User: What chemical problem does this site pose on the Hemicentin-1-like von Willebrand factor A domain-containing protein from Protostomia?

Advisor: A binder must cover a largely hydrophobic surface between a helix and a sheet while accommodating a charged loop beside it. Every structure and binding change here is computed, with no measurement to confirm it.

User: The target is: SSLAFVFDTTGSMGNDLKQVREGAQKIFDAVQRRKDKAINNYVFVPFNDPGVGPAIVTTDTTYFQQVLQNVQVHGGGDCPELCLTGIKTALDRAYPNSFLYVFTDASAKDVHLLSEVLNLIQTKQCQVVVFVLTGDCNNPQDPRFMAYFEIASTSGGQVFNLQKGQVNKV

The starting minibinder is: SIINFIDLAILISIVLLNDKKLGRKLLRLFYKLQYATEEDYEKIFKEFEKVAKEYKRKKEEEERRRRQ

A model of the two together, with the target as the first chain:
Amino acid sequence: SSLAFVFDTTGSMGNDLKQVREGAQKIFDAVQRRKDKAINNYVFVPFNDPGVGPAIVTTDTTYFQQVLQNVQVHGGGDCPELCLTGIKTALDRAYPNSFLYVFTDASAKDVHLLSEVLNLIQTKQCQVVVFVLTGDCNNPQDPRFMAYFEIASTSGGQVFNLQKGQVNKV
Amino acid sequence: SIINFIDLAILISIVLLNDKKLGRKLLRLFYKLQYATEEDYEKIFKEFEKVAKEYKRKKEEEERRRRQ
Repeated sequence: SSLAFVFDTTGSMGNDLKQVREGAQKIFDAVQRRKDKAINNYVFVPFNDPGVGPAIVTTDTTYFQQVLQNVQVHGGGDCPELCLTGIKTALDRAYPNSFLYVFTDASAKDVHLLSEVLNLIQTKQCQVVVFVLTGDCNNPQDPRFMAYFEIASTSGGQVFNLQKGQVNKV
Repeated sequence: SIINFIDLAILISIVLLNDKKLGRKLLRLFYKLQYATEEDYEKIFKEFEKVAKEYKRKKEEEERRRRQ
């Protein structure tokens, strides 16, 4: 199997970038410690309007950790973003029975790819977890967010929708 | 204290990888937090911490057995 990260690198992600990099590292560490499912390679797919990729595919865990820790944000293209293209790219490169972790703060503008993405998930038996972060593209009423829920549901993963009701308590 | 839902989501996703039962308990508590009033937050966080500590103890025991 593969461990894949699909990252929204648009500028709006900047407020959460440190936490996302740290979180991705923690996921990487947890997956590395699992004995019952070997990870054969690692996939990193950035997406930013107007482009997706380039995909990084490697077996080198040190290099992959460097890729994760050096992710930067730039631009500020449209909301929504090319998230489904990013997910599809990762699914195409991943081995069967893989884990995909997706970080975005926006709905997907490429929802026409949904059927193809769902088919790849079922064919490859991959699990997809989507973290929808609070950011400048915070429009929770956008129906295109439903694509993420369908992807997670079909794959046995989850959507963590962090755009709603984020409250800092004293 | 500041509640960081990103950190909670990351923790829950990690627990779900290794212990579906405990992970699902944490996930249910996460959903409760998103719809809770402030008066319920402390109770829900206390339960969250209890489940997270149980997970941590299980992982520490598993790691100790690996060294033997």

Swaps always refer to the binder. The first round makes N18F, Y31R and Y41F. N18 grazes target R34, Y31 grazes V159, and Y41 rests on V167. Where does the variant land relative to the start?

Advisor: Above it, by prediction, so it becomes the parent sequence. F18, on the first helix, covers target A30, V31, R34 and D36; R31 hydrogen-bonds to Q158; F41 meets N168 and V170. Added nonpolar burial may help, but no swap earns the credit alone.

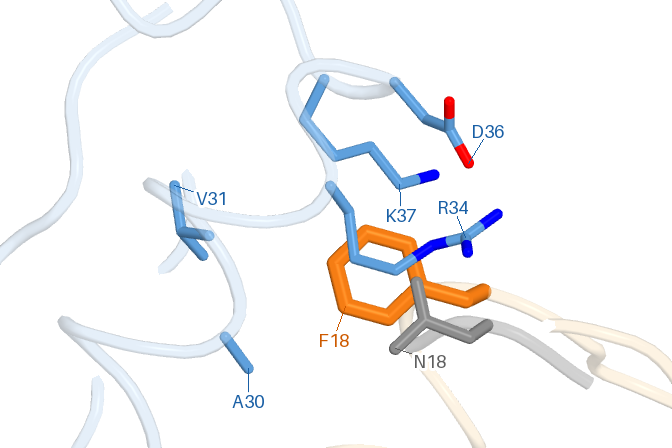
N18F beside target A30, V31, R34 and D36, with the old side chain gray, the new one orange and target residues blue. Here and below, any dashes link polar atoms that lie close in one sampled model; the description keeps to bonds found in a majority of the models.

User: Next come I6Y, F18L and F41Y. I6 touches target Q19, L133 and L162; F18 and F41 sit as just described. True or false: these favor binding.

Advisor: False; predicted binding falls sharply. Y6 hydrogen-bonds to the backbone of target Q19 and V20, but L18 keeps only R34 and Y41 has no steady partner. Those losses may outweigh the gain.

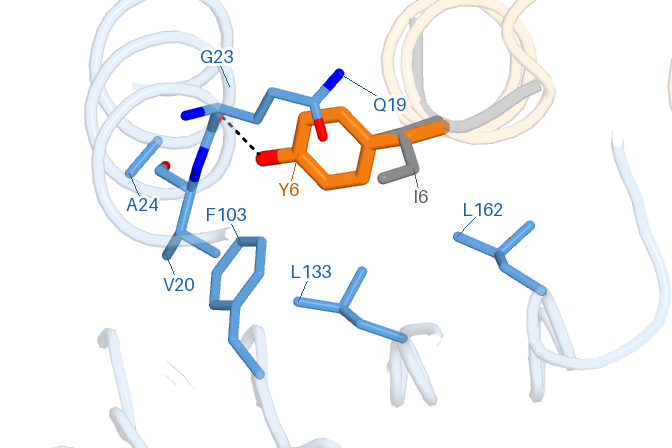
I6Y near target Q19, V20, G23 and F103.

User: Do I2Y, I6F and R66Q favor binding or disfavor it? I2 touches target V167, I6 is unchanged, and R66 pairs with D36 but lies near the like-charged R34.

Advisor: They are predicted to favor it and are carried forward. Y2 meets target K169, and Q66 has no steady contact. F6 keeps isoleucine's partners and adds V20, G23, F103 and F131, plausibly filling a hydrophobic pocket more completely.

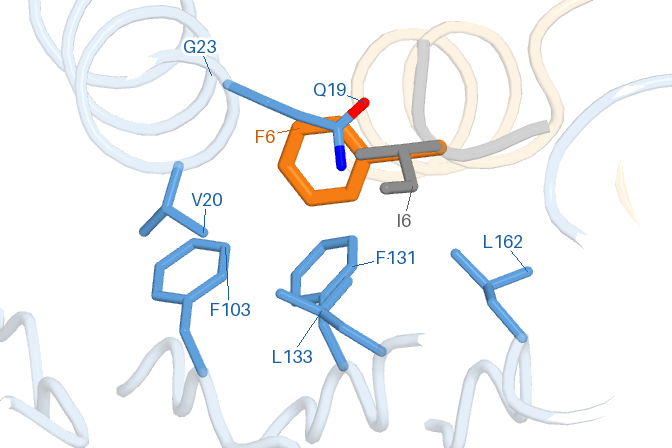
I6F among target V20, G23, F103 and F131.

User: Rank I3A, A9V and F18R against the parent sequence. I3 pairs backbones with target N168 and touches V170; A9 faces F131 and F160; F18 covers A30, R34 and K37.

Advisor: The parent sequence is predicted to bind more strongly. V9 adds target L162, but A3 loses its hold and R18 sits near R33. Weaker strand pairing and charge repulsion are both possible causes.

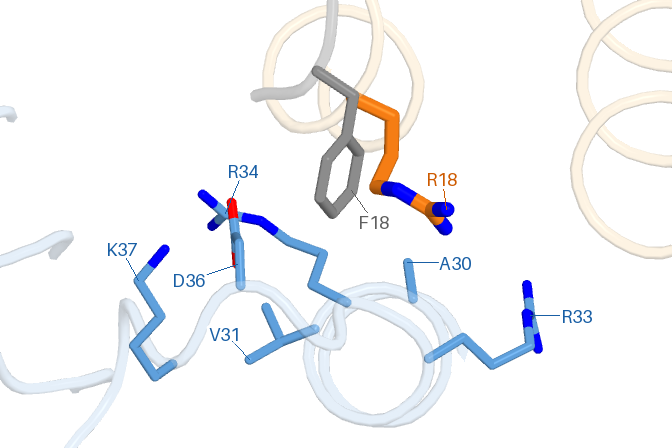
F18R near target A30, R33 and R34.

User: Do F5M, I10W and E63D reduce binding? F5 pairs backbones with target Q166 and touches N168; I10 contacts G23, K26, I27, F103 and F131; E63 forms a salt bridge with R33.

Advisor: Yes, in the model. M5 makes only glancing contact, W10 loses target I27 and F103, and the shorter D63 drops the bridge. Any of these could contribute.

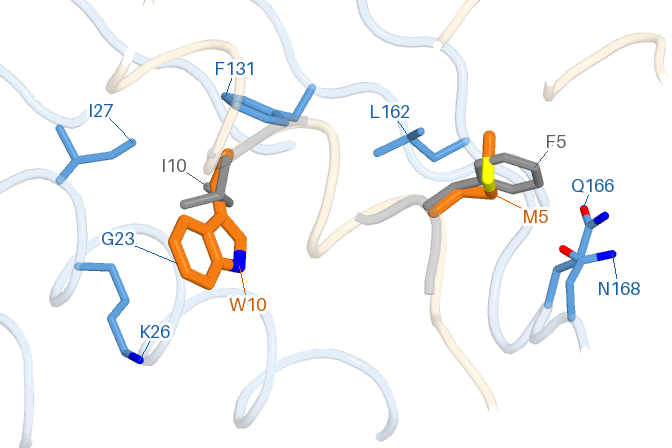
I10W and F5M with target G23, K26, F131 and Q166.

User: Do I14P, R31Q and Q34F weaken binding? I14 lies against target K26, I27 and A30. On the binder's second helix, R31 skims target Q158 and V159, and Q34 hydrogen-bonds to the N161 backbone.

Advisor: Yes, the predicted loss is large. P14 keeps only target A30, Q31 remains peripheral, and F34 loses the hydrogen bond. Proline, lacking a backbone NH, may also distort the helix.

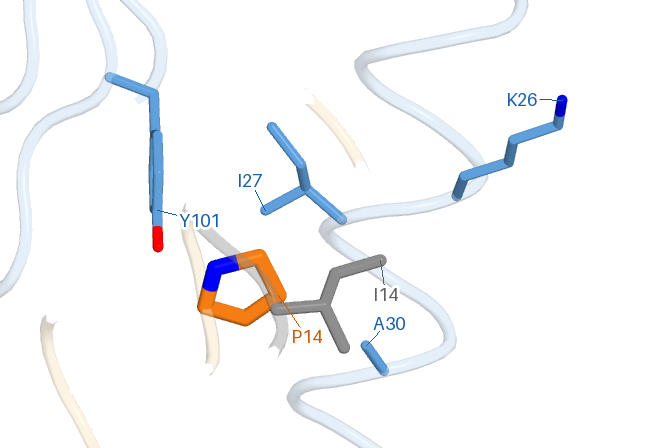
I14P beside target K26, I27 and A30.

User: Where do L27F, R31A and F41Y land? Binder L27 rests on target Q158 and F160, R31 skims Q158 and V159, and F41 meets N168 and V170.

Advisor: Far below the parent sequence, as computed. F27 keeps the same partners, A31 has no steady contact, and Y41 only brushes target N168. Tyrosine's hydroxyl may suit this spot poorly, though it is not isolated here.

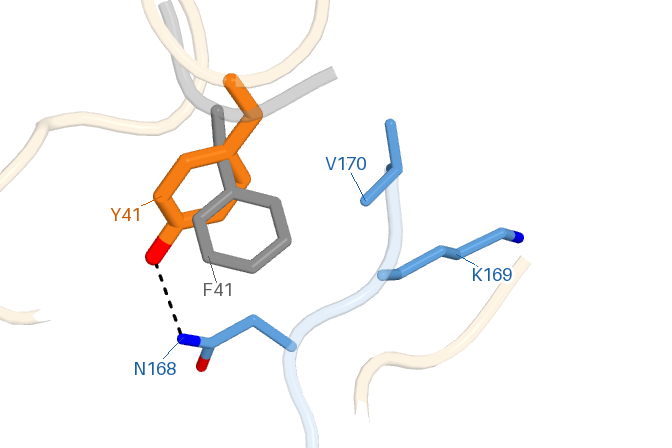
F41Y near target N168, K169 and V170.

User: I12 rests on target F160. True or false: I12V alone favors binding.

Advisor: False; predicted binding is about unchanged, and the parent sequence stays. V12 still reaches target F160, so the extra carbon seems dispensable.

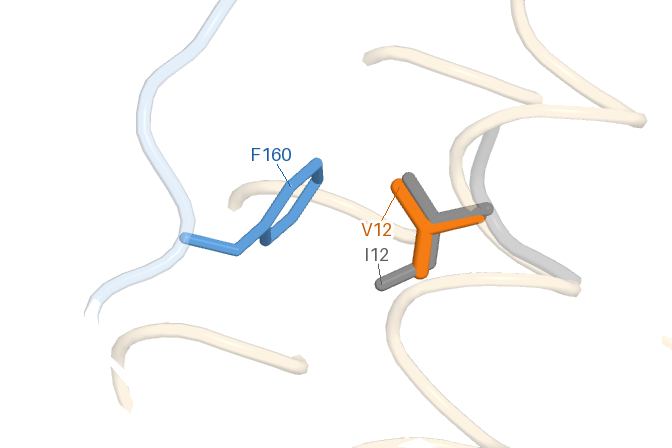
I12V beside target F160.

User: Does I10R favor binding or disfavor it? I10 spans target G23, K26, I27, F103 and F131.

Advisor: Neither, the prediction suggests, so I10 stays. R10 keeps target G23, K26 and I27, perhaps through its long aliphatic stem, but loses both phenylalanines and puts positive charge near K26. The contacts do not explain why this costs so little.

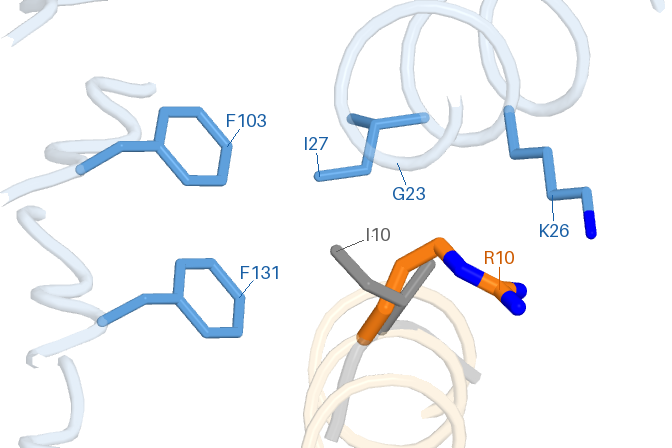
I10R with target G23, K26, I27, F103 and F131.

User: Rank S1G, F6I and S13P against the parent sequence. S1 pairs backbones with target V170, F6 fills its pocket, and S13 skims Y101, V129, F131 and F160.

Advisor: The parent sequence is predicted to be far stronger. G1 keeps the pairing, but I6 loses target V20, G23, F103 and F131. P13 touches F160 and may strain the helix.

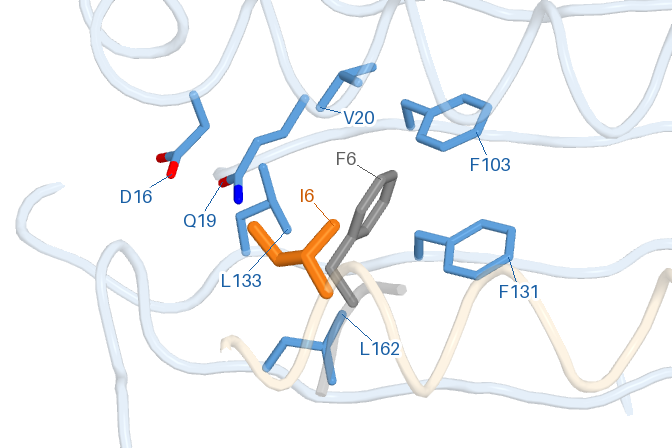
F6I near target Q19, V20, F103 and F131.

User: Do Y2I, S13P and F41Y reduce binding? Y2 touches target K169, S13 skims the sheet, and F41 meets N168 and V170.

Advisor: Yes, a reduction is predicted. I2 keeps target K169 and P13 sits closer to the sheet, but Y41 pulls away and the binder's opening strand loses V170. Closer contact may not repay proline's helical cost.

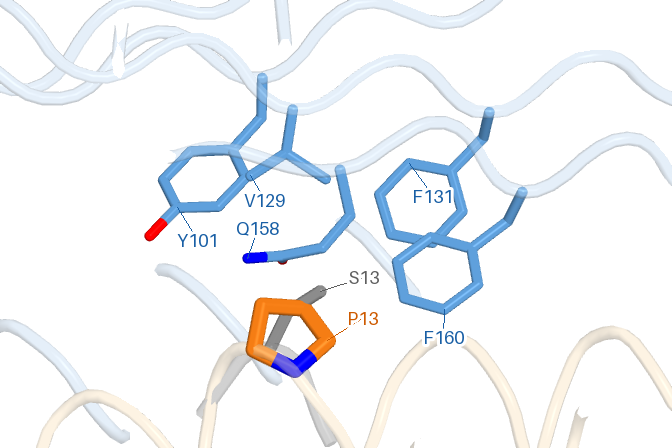
S13P facing target Y101, V129, F131 and F160.

User: Do F6I, L16M and L17I weaken binding? F6 occupies the pocket, L16 grazes target Q158, and L17 touches F99 and hydrogen-bonds through its backbone to K37.

Advisor: Yes, greatly, in the prediction. I6 retreats to target Q19, L133 and L162, M16 stays marginal, and I17 loses both F99 and K37. An underfilled pocket and a looser helix end are plausible reasons.

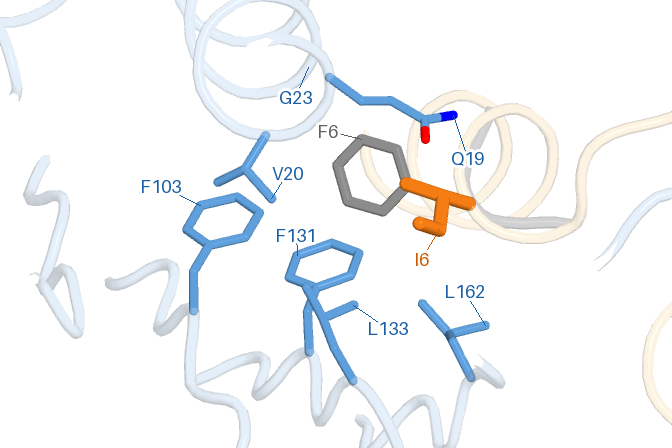
F6I among target Q19, F103, L133 and L162.

User: K59, on the binder's third helix, lies against target R34. Where does K59A land?

Advisor: Above the parent sequence by prediction, and it is kept. A59 hardly reaches target R34, while binder E62 and E63 now lie against it, although E62 loses its salt bridge. Removing a positive charge beside arginine probably eases repulsion.

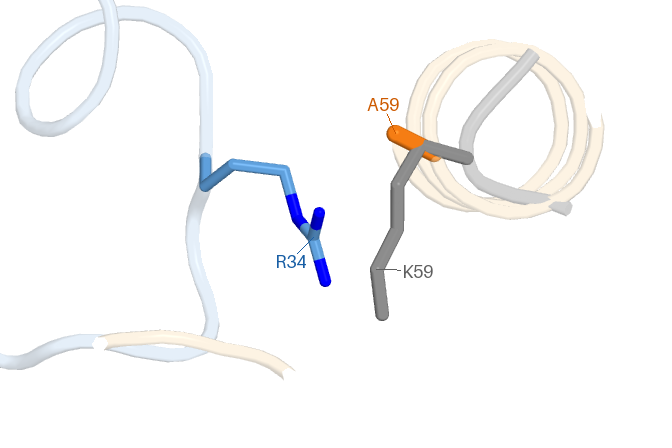
K59A beside target R34.

User: True or false: F18L, Q34E and Q66M favor binding. F18 covers target A30, R34 and K37, binder Q34 bonds to the N161 backbone, and Q66 now hydrogen-bonds to K35 and D36.

Advisor: False; they are predicted to disfavor it strongly. L18 keeps only target R34, E34 bonds to K164 instead, and M66 lets go. The grip on the charged loop seems to suffer.

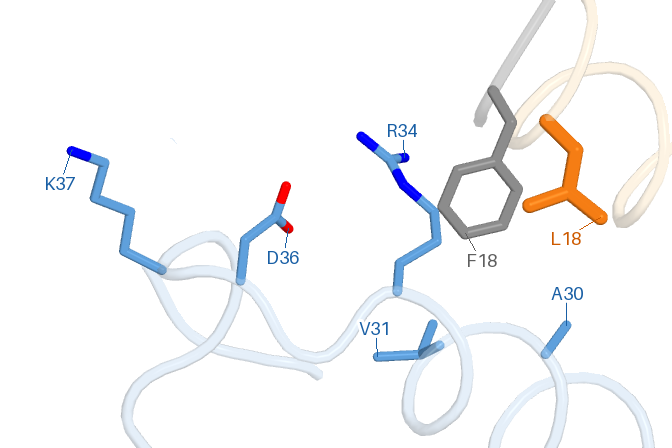
F18L near target A30, R34 and K37.

User: Does F6Y alone favor binding or disfavor it? F6 touches target Q19, V20, G23, F103, F131, L133 and L162.

Advisor: Neither, as modelled, so F6 stays. Y6 loses target F131 but hydrogen-bonds to the backbone of Q19 and V20, perhaps offsetting the burial of its hydroxyl. This suggests the second round's drop comes from F18L, F41Y or both.

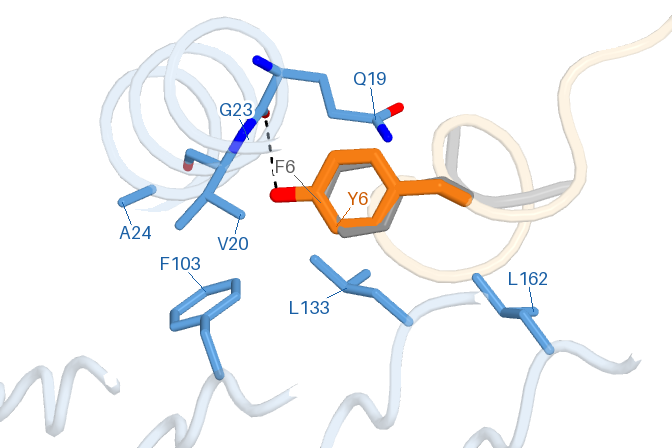
F6Y with target Q19, V20, G23 and F103.

User: Rank F6N, D7N and F41R against the parent sequence. F6 fills the pocket, D7 grazes target K26, and F41 rests on N168.

Advisor: The parent sequence is expected to bind far more strongly. N6 hydrogen-bonds to target Q19 and the Q163 backbone but leaves the deep pocket. N7 still grazes K26, and R41 only brushes K169. Polar bonds probably cannot replace the lost burial.

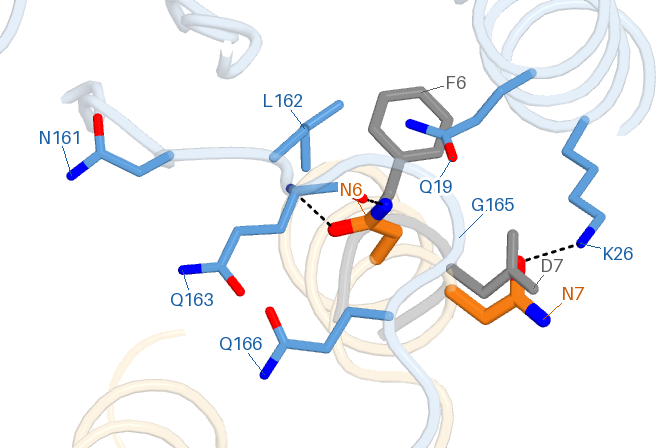
F6N and D7N near target Q19, K26, L162 and Q163.

User: Which design is best overall?

Advisor: The one carrying I2Y, I6F, N18F, Y31R, Y41F, K59A and R66Q, predicted to bind far better than the start: SYINFFDLAILISIVLLFDKKLGRKLLRLFRKLQYATEEDFEKIFKEFEKVAKEYKRKAEEEERRQRQ

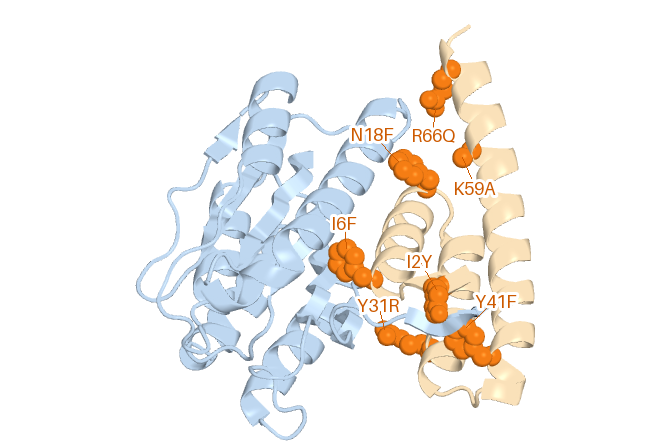
The final complex, with the target pale blue, the binder pale orange and the changed side chains as orange spheres.

User: What does this target want from a binder?

Advisor: The predictions favor an aromatic ring at binder position 6, phenylalanine or tyrosine, in the pocket by target V20, F103 and L162. They favor phenylalanine at 18 against target A30 and R34, and at 41 near N168, though neither is tested alone. The binder's opening residues pair backbones with target Q166, N168 and V170, while nonpolar A9, I12, L27 and F30 cover target F160. Position 12 tolerates valine, and position 10 tolerates arginine.

Alanine is favored over lysine at 59, beside target R34. Judging from combined swaps, the predictions disfavor proline in the first helix, smaller side chains at 6, leucine or arginine at 18, and tyrosine or arginine at 41.